The target was a Halobacterial output domain-containing protein from Halobacteria.

Target sequence: MTTPSTRVVEAVAEFRDVDPAELPPLYDVVDPDALDALFDSTGTSSSRREGTVEFVYAGIFVRVDASGGVELTSAADPE

Starting antibody Fv, with heavy chain (HC) and light chain (LC) each numbered sequentially: VH: QVQLQQSGPELVKPGASVKISCKASGYTFTNRSISWVKQRPGEGPEWIGRIQPYEGKTSSTGKFKDKATLTADKSSNTAYIHLSSLTSEDSAVYFCARKGFGFSPDYWGQGTTLTVSS VL: DIQMTQSPASLSASVGEAVTITCRLSENANNYVAWYQQKQGKSPQLLVYRASDLEEGVPSRFSGSGSGTQFSLKINSLQPEDFGTYYCQHSSVRSSTFGGGTKLEIK

Predicted structure:
């Protein structure tokens, strides 16, 4: 089971063409445990919510939606 | 819903070149790499390489480095593989696939059959 | 280059039985190992990624496990629709390698 924080690191690593270990720590910009907790689905009786989490990580605008989808846009080269 | 739509079958002569397209929809094209995979009849898949469309960065196996050139067009959400100096060994089905979590291809195109015939 | 040795090359089993397919890597690798099912004439379909994560929509009778150099796909309670060829794959940001495949026939 891939956590949201892992999905973000992998997506950004792929976007930047680097190994995940070469990226700065995610905790420099967000609390990974808090991010993972926000993604807790209805299967655990946690709250149901609509919304997104947005932040900049390794020069990339990251958006995580309620379904755990990860969207990326370069902070320096938007679309 | 994610879709990868590939161009149609190709019948070409040895020595020629061919360009196969893979049009992506249902997601942000620049967020994920597109991988290309070769599969000859009766054989398993063989990974060729991938392109990250954001800046056009590519990687490929040494076997395909001089055979295949990968490009992408962000304005049309389309990835391409260009195969050169074709021989009968290049006859195969070619798939494009989007890289998902764990760097694993999750959505695949329908495949494009290339036949290289004298 | 990582080599992947997949076994068995072919397998025959009855509906309701359990089977295990294995994939051995030539060197220690991270857990970026995936498993695919391919029906004749179709593109491969992802079953498991990151060694043990089940792709959405895949029946829970499929499970992946392993680490290091040895990874396995288990299919519990085989169904008629499970026949086909199965492949393991190791992936990284820049490279990928498939196993040789396992042809699964249902008796």
């Amino acid at each position: 089971m891939t956590t949201p924080s892992t999905r973000v690191v992998e997506a950004v690593a792929e976007f930047r063409d680097v190994d995940p270990a070469e990226l700065p720590p995610l905790y420099d910009v967000v609390d990974p445990d808090a991010l993972d907790a926000l993604f807790d689905s209805t299967g655990t009786s946690s709250s149901r919510r609509e919304g997104t989490v947005e932040f900049v990580y390794a020069g990339i605008f990251v958006r995580v939606d309620a379904s755990g989808g990860v969207e990326l846009t370069s902070a320096a080269d938007p679309e | 819903q994610v879709q990868l739509q590939q161009s149609g079958p190709e019948l070409v002569k040895p020595g020629a070149s061919v360009k196969i397209s893979c049009k992506a929809s249902g997601y942000t094209f620049t967020n994920r790499s597109i991988s290309w995979v070769k599969q000859r009849p009766g054989e398993g898949p063989e990974w060729i390489g991938r392109i990250q469309p954001y800046e056009g960065k590519t990687s490929s196996t040494g076997k395909f480095k001089d055979k295949a050139t990968l490009t992408a067009d962000k304005s049309s959400n389309t990835a391409y593989i260009h195969l050169s100096s074709l021989t009968s060994e290049d006859s195969a089905v070619y798939f494009c696939a989007r890289k998902g979590f764990g760097f694993s291809p999750d959505y695949w195109g329908q495949g494009t059959t290339l036949t290289v015939s004298s | 280059d990582i080599q992947m040795t997949q076994s068995p090359a072919s397998l025959s089993a009855s509906v309701g039985e359990a089977v295990t397919i294995t994939c051995r890597l030539s060197e220690n690798a991270n857990n970026y190992v995936a498993w695919y099912q391919q029906k004749q004439g179709k593109s491969p379909q992802l079953l498991v990624y990151r060694a043990s994560d089940l792709e959405e929509g895949v029946p829970s009778r499929f499970s992946g496990s392993g680490s290091g150099t040895q990874f396995s796909l288990k299919i519990n309670s085989l169904q008629p629709e499970d026949f086909g060829t199965y492949y393991c794959q190791h992936s990284s940001v820049r490279s990928s390698t498939f196993g040789g495949g396992t042809k699964l026939e249902i008796k």

All structures were computed, and the binding outcomes drawn from them are predictions, not measurements.

The first candidate changed HC Asn31 to Thr in CDR-H1. The asparagine had rested against target Leu72 and hydrogen-bonded to its backbone. The variant's predicted grip on the target was no tighter or looser than before. Thr31 made no lasting contact, while HC Lys99 came to lie against target Glu14. The Leu72 contacts seemed dispensable in this setting, or their loss was offset. The starting design remained the template.

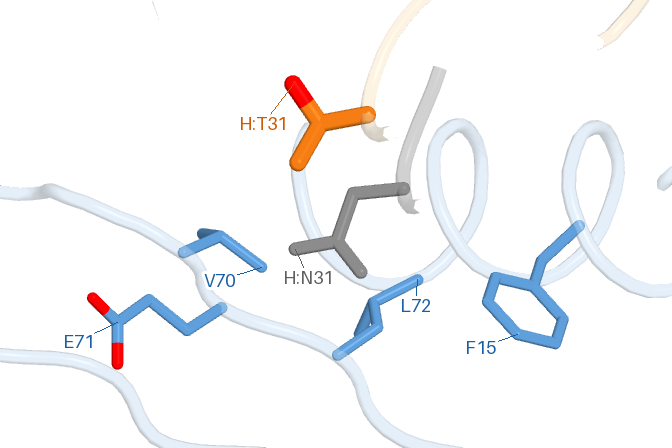
HC Asn31 to Thr near target Glu71 and Leu72, with the old side chain gray, the new one orange and target residues blue. Here and below, any dashes link polar atoms that lie close in one sampled model; some don't hold up in repeat predictions, and the text doesn't count them.

Next came LC Arg94 to Tyr in CDR-L3. The arginine had lain against target Asp17, forming a salt bridge with its side chain and a hydrogen bond with its backbone. For predicted binding, the change was very harmful, and it was dropped. The complex could not be modeled reliably, but a neutral ring cannot form that salt bridge, which probably accounted for much of the loss.

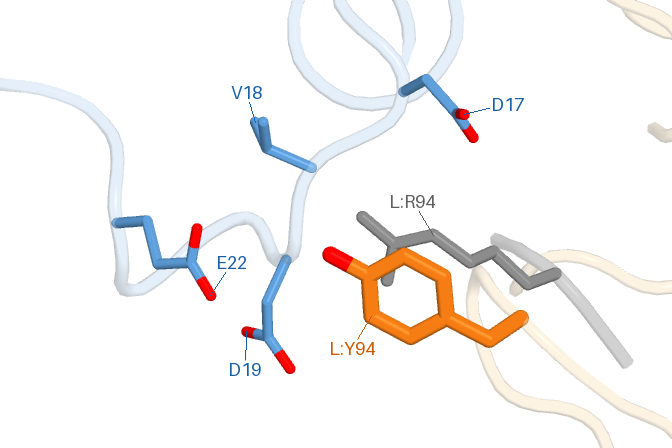
LC Arg94 to Tyr beside target Asp17, Val18 and Asp19.

One candidate combined HC Phe101 to Thr in CDR-H3, LC Asp53 to Glu in CDR-L2 and LC Val93 to Ile in CDR-L3. On the target, Phe101 had packed against Arg7, Asp53 had grazed Met1 and Thr2, and Val93 had touched Asp17 and Val18. Here the changes lowered predicted binding and were not kept. Thr101 met target Thr2 instead of Arg7, Glu53 contacted target Met1 and bonded to its backbone, and Ile93 touched target Ala13 and Asp17. Losing the ring against Arg7 was a plausible cause, though the effects could not be separated.

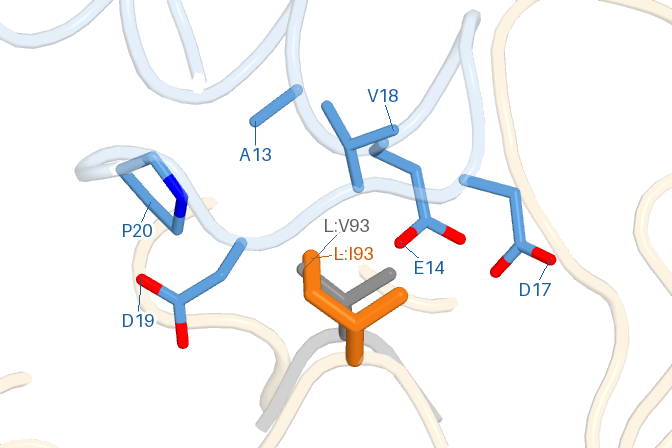
LC Val93 to Ile near target Ala13, Asp17 and Val18.

HC Phe101 to Val was then tried alone, replacing the ring that lay on target Arg7. Binding-wise, the variant was predicted to be severely impaired, and the template stood. No dependable placement emerged. Valine is hydrophobic but short, so the position probably needed the reach or flat face of an aromatic ring, which pairs well with arginine.

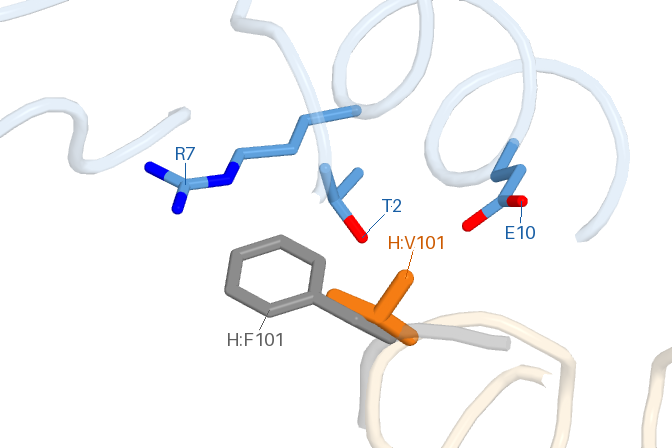
HC Phe101 to Val, overlaid on the template's pose, with target Thr2, Arg7 and Glu10.

HC Ser33 to Ile altered a CDR-H1 residue that had hydrogen-bonded to target Glu14 through both backbone and side chain. Introduced into the binder, it compromised the computed affinity and was set aside. The model left its contacts uncertain. Isoleucine has no hydroxyl to offer a carboxylate, and its bulk may also have crowded the site.

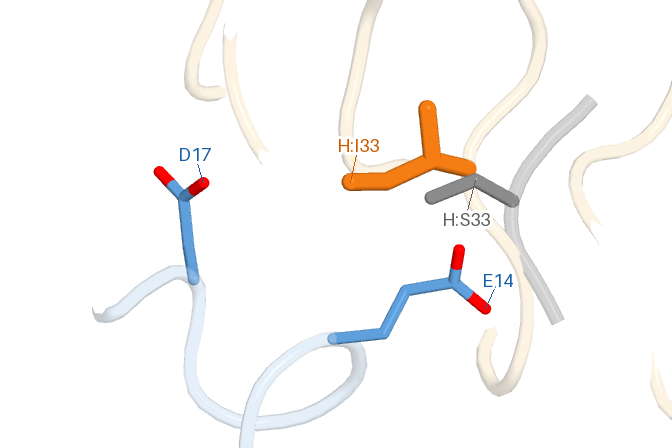
HC Ser33 to Ile with target Glu14 and Asp17.

Another candidate joined HC Gln52 to Gly in CDR-H2, LC Tyr32 to Asn in CDR-L1 and LC Val93 to Met. Gln52 had brushed target Glu14 and Phe15, Tyr32 had hydrogen-bonded to target Glu10, and Val93 had sat against target Asp17 and Val18. The modeled grip was looser than before, so none was retained. With no trustworthy structure, the cause stayed open, although the shorter asparagine may have fallen short of Glu10.

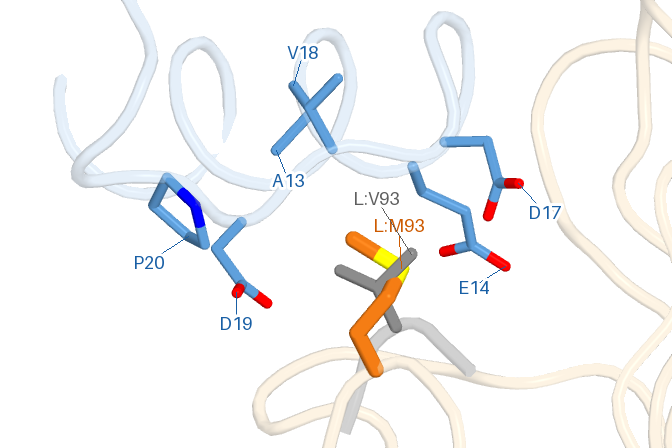
LC Val93 to Met near target Ala13, Asp17 and Val18.

HC Gly102 to Ser added a side chain in CDR-H3 where only the backbone had bonded to target Glu10. For binding to the target, this was predicted to be beneficial. Ser102 kept the backbone bond and added one from its hydroxyl, while HC Asn31 gained contact with target Glu71 and HC Lys99 with target Glu14. A small donor apparently suited the space beside this helical glutamate. The candidate became the template.

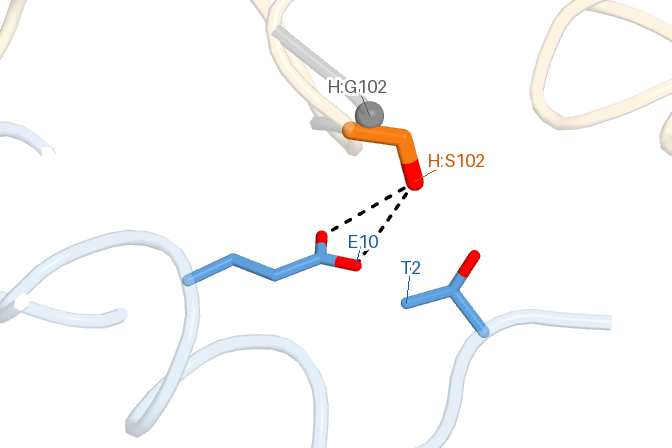
HC Gly102 to Ser with target Thr2 and Glu10.

On that template, HC Tyr54 to Leu in CDR-H2 was combined with HC Phe101 to Tyr and LC Val93 to Ile. Tyr54 had packed against target Phe15 and Ser74 and bonded to the backbone of Asp77. Phe101 had lain on target Arg7, and Val93 on target Ala13, Glu14, Asp17 and Val18. Here the set lowered computed binding and was discarded. Leu54 kept the packing but lost the hydrogen bond, and HC Lys99 lost a salt bridge to target Glu14. Those losses may have outweighed a new bond from Tyr101 to the target's Val70 backbone and the added reach of Ile93 to target Asp19, but no single change could be blamed.

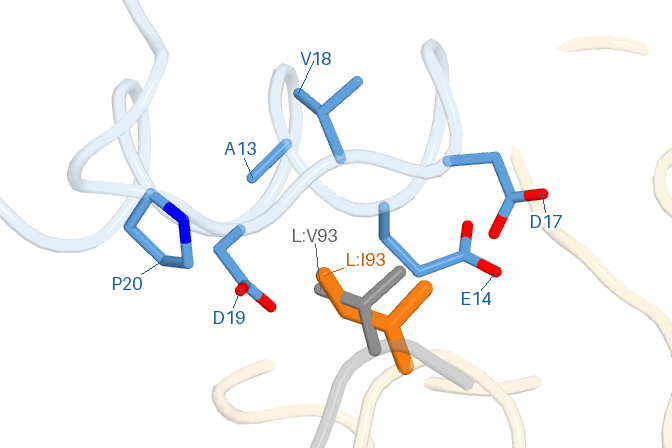
LC Val93 to Ile among target Ala13, Glu14, Asp17, Val18 and Asp19.

HC Phe101 to Trp enlarged the ring facing target Arg7. Binding-wise, the variant was improved in the prediction. Trp101 stayed on Arg7 and also reached target Val70. The broader indole seemed to span the gap between helix and strand, in keeping with the poor result for valine. Trp101 joined HC Ser102 in the template.

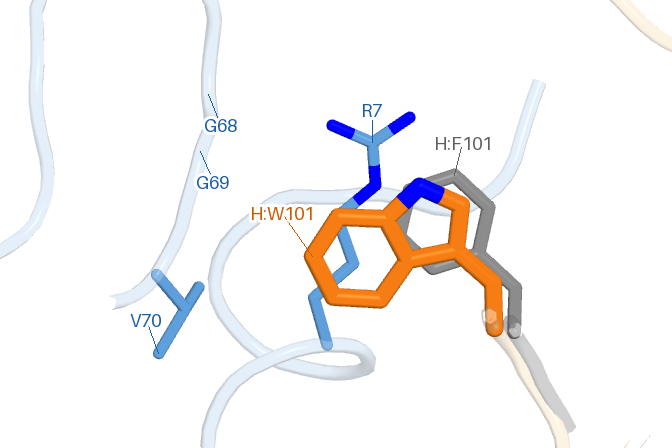
HC Phe101 to Trp with target Arg7, Gly68, Gly69 and Val70.

The next candidate carried HC Thr30 to Phe in CDR-H1, HC Tyr54 to Leu and HC Trp101 to Asn. Thr30 had only skimmed target Phe15, Tyr54 had touched target Phe15 and Ser74 and hydrogen-bonded to the latter, and Trp101 had covered target Arg7 and Val70. Introduced together, they gave a badly compromised predicted affinity and were dropped. The binder found no reliable position. Removing both native rings was a likely cause, though the new phenylalanine could have contributed.

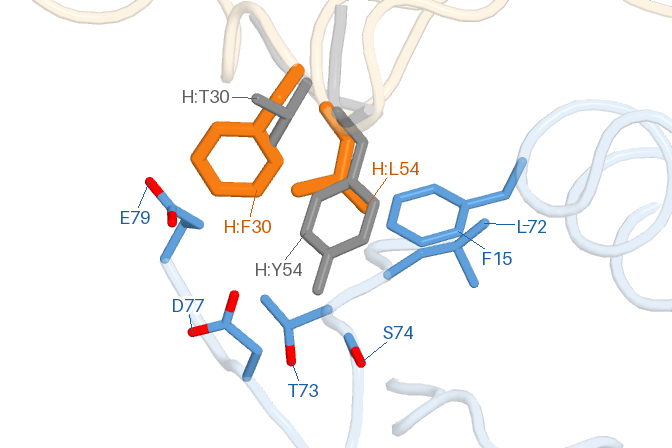
HC Tyr54 to Leu and HC Thr30 to Phe, overlaid on the template's pose, near target Phe15, Leu72 and Ser74.

HC Ser33 to Gly, HC Tyr54 to Met and LC Leu54 to Trp followed. Ser33 had bonded to target Glu14 and Tyr54 had engaged target Phe15 and Ser74, whereas Leu54 in CDR-L2 had no consistent partner. The predicted grip was far looser than before, and the template was kept. Gly33 held Glu14 only through its backbone, Met54 retained only Phe15, and LC Trp54 stayed off the target. HC Gln52 gained contact with Glu14, but HC Arg50 lost its salt bridge there, HC Trp101 left target Val70, and LC Tyr32 lost its bond to target Glu10. The combination appeared to unsettle much of the interface.

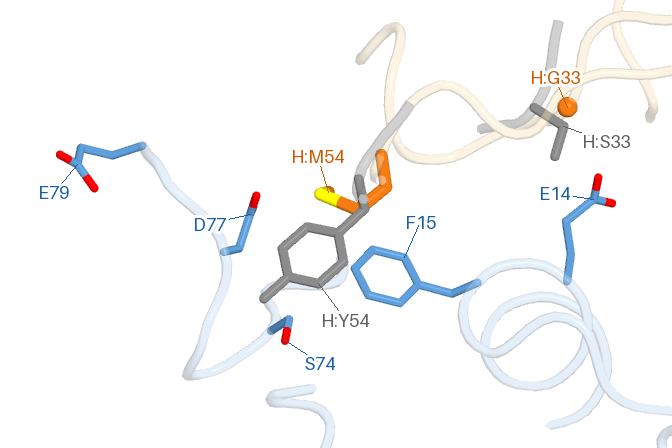
HC Tyr54 to Met and HC Ser33 to Gly with target Glu14, Phe15 and Ser74.

HC Asn31 to Ser, HC Arg32 to Tyr and LC Ser92 to Ile were tried together. Asn31 had touched and hydrogen-bonded to target Glu71 and Leu72, while neither Arg32 in CDR-H1 nor Ser92 in CDR-L3 had a steady contact. For predicted binding, the combination was beneficial. Ser31 kept the Glu71 packing and the Leu72 backbone bond, HC Tyr32 bonded to the backbone of target Val70, and Ile92 just grazed target Glu14. HC Ser33, Tyr54 and Phe103 gained packing on target Glu14, Thr73 and Ala13, respectively, although HC Ser102 lost its backbone bond to target Glu10. A fuller hold on the strand may have explained the gain, but no change was isolated. All three entered the template.

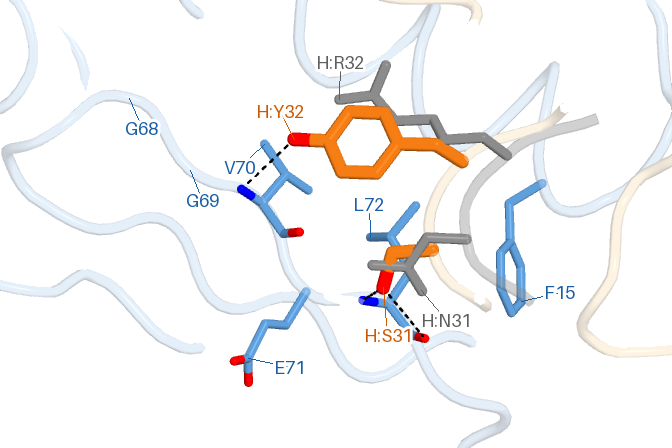
HC Asn31 to Ser and HC Arg32 to Tyr along target Val70, Glu71 and Leu72.

HC Ser102 to Gln lengthened the side chain that had hydrogen-bonded to target Glu10. Here the change lowered modeled binding, so serine stayed. Gln102 hardly met Glu10, and HC Trp101 traded target Val70 for Thr2. HC Phe103 lost target Ala13, and LC Asp53 lost its packing on Thr2. Glutamine can donate hydrogen bonds, but it was probably too long to do so here.

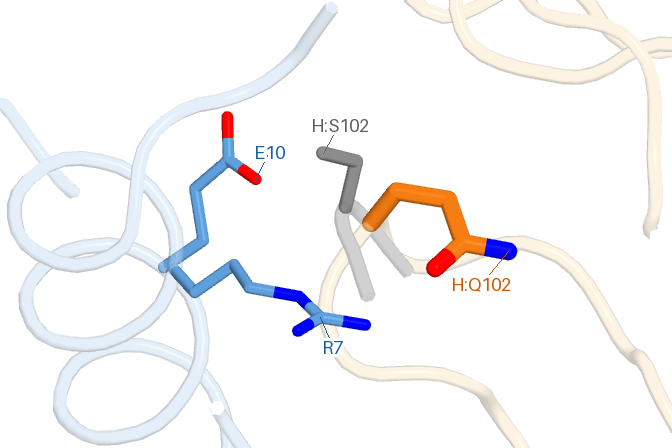
HC Ser102 to Gln with target Arg7 and Glu10.

HC Ser102 to Tyr replaced the same small partner of target Glu10 with a hydroxyl-bearing ring. Introduced into the binder, it severely compromised the expected affinity and was rejected. Tyr102 lay against target Thr6 and Glu10 and bonded to the backbone of Met1, but only its own backbone bonded to Glu10. HC Trp101 again moved from target Val70 to Thr2, and HC Ser31 and Ser33 lost packing on target Glu71 and Glu14. The ring seemed to win its contacts by displacing more useful ones.

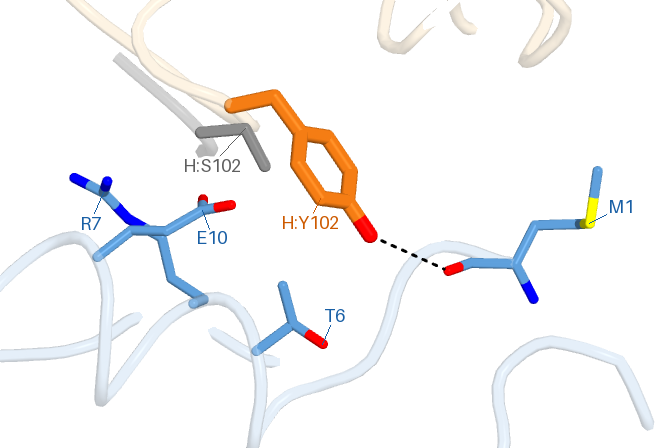
HC Ser102 to Tyr with target Met1, Thr6, Arg7 and Glu10.

HC Ser31 to Ile changed the residue that had touched target Glu71 and bonded to the Leu72 backbone. Binding-wise, the variant was predicted to be impaired, and it was not carried forward. Ile31 leaned on Leu72 without the hydrogen bond, and HC Tyr54 shifted from target Thr73 and Ser74 to Ala75. Since losing that bond had been tolerated earlier, the larger nonpolar side chain probably did its harm by disturbing the fit along the strand.

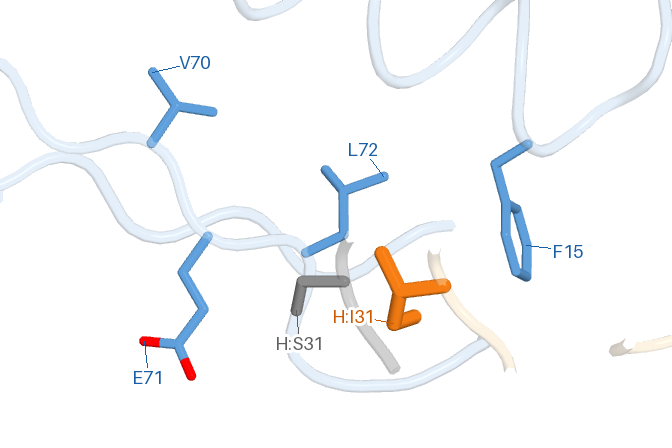
HC Ser31 to Ile near target Phe15, Glu71 and Leu72.

HC Ser31 to Thr added a methyl group at the same contact with target Glu71 and Leu72. The computed grip was about as tight as before. Thr31 preserved the backbone bond and packed against target Val70, Glu71 and Leu72. A small polar residue seemed sufficient, with the extra packing bringing no clear gain, and the template kept serine.

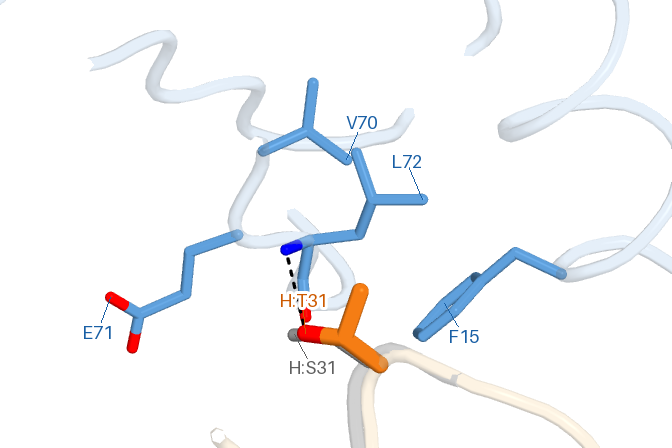
HC Ser31 to Thr near target Val70, Glu71 and Leu72.

HC Ser33 to Leu replaced a residue that had both touched and hydrogen-bonded to target Glu14. For modeled binding, this was very harmful, and it was dropped. Leu33 still touched Glu14 but made no bond, and HC Arg50 lost its salt bridge to that residue. HC Lys57 and Phe103 also lost target Asp17 and Ala13, respectively. New hydrogen bonds from HC Gln52 and Ser102 did not compensate. As with isoleucine, nonpolar bulk probably deprived the carboxylate of polar partners.

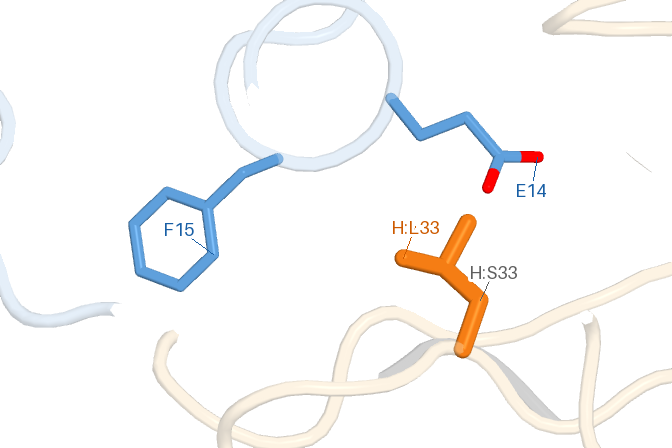
HC Ser33 to Leu with target Glu14 and Phe15.

A further candidate combined HC Arg50 to Thr in CDR-H2, LC Asp53 to Asn and LC Arg94 to Pro. Arg50 had formed salt bridges with target Glu14 and Asp17, Asp53 had hydrogen-bonded to target Thr2, and Arg94 had held both the side chain and backbone of Asp17. Here the changes sharply lowered predicted binding and were not adopted. No credible complex was obtained. Stripping positive charge from an acidic patch was the likeliest reason, though proline may also have distorted CDR-L3.

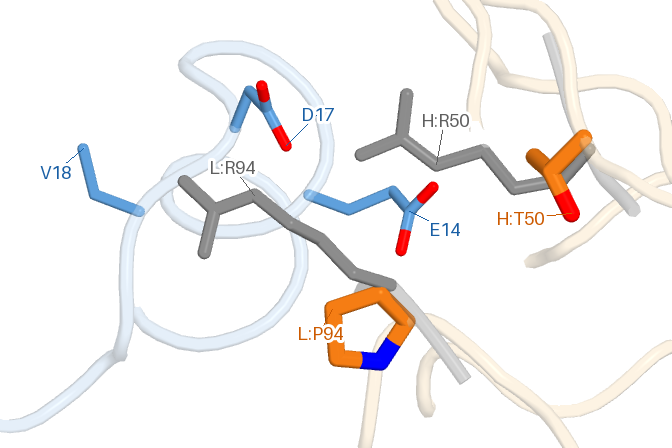
LC Arg94 to Pro and HC Arg50 to Thr, overlaid on the template's pose, with target Glu14, Asp17 and Val18.

The best design carried HC Asn31 to Ser, HC Arg32 to Tyr, HC Phe101 to Trp, HC Gly102 to Ser and LC Ser92 to Ile. It was predicted to bind far better than the starting design, and its interface was modeled with confidence.

Final sequence: VH: QVQLQQSGPELVKPGASVKISCKASGYTFTSYSISWVKQRPGEGPEWIGRIQPYEGKTSSTGKFKDKATLTADKSSNTAYIHLSSLTSEDSAVYFCARKGWSFSPDYWGQGTTLTVSS VL: DIQMTQSPASLSASVGEAVTITCRLSENANNYVAWYQQKQGKSPQLLVYRASDLEEGVPSRFSGSGSGTQFSLKINSLQPEDFGTYYCQHSIVRSSTFGGGTKLEIK

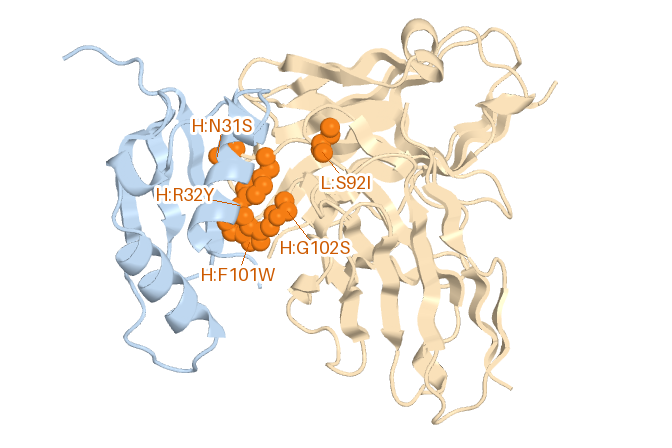
The final complex, with the target pale blue, the binder pale orange and side chains that differ from the start as orange spheres.

The predictions favored a binder that met the target's acidic Glu10, Glu14 and Asp17 with positive charges and hydrogen-bond donors. LC Arg50, LC Tyr32 and HC Ser102 served Glu10, while HC Ser33, Arg50 and Lys99 served Glu14, and HC Arg50 and LC Arg94 served Asp17. At HC 33 and HC 102, the small hydroxyl side chain of serine did best among those tried.

Around that polar core, the models favored aromatics, most clearly tryptophan at HC 101 against target Arg7, Phe39 and Val70. HC Tyr54 covered target Phe15, Thr73 and Ser74, HC Phe103 lay along the helix, and HC Tyr32 bonded to the strand, though none of these was tested alone. HC 31 accepted small polar residues. The predictions argued against nonpolar bulk at HC 31 or HC 33, long or large side chains at HC 102, small ones at HC 101, and removal of the arginines facing target Asp17.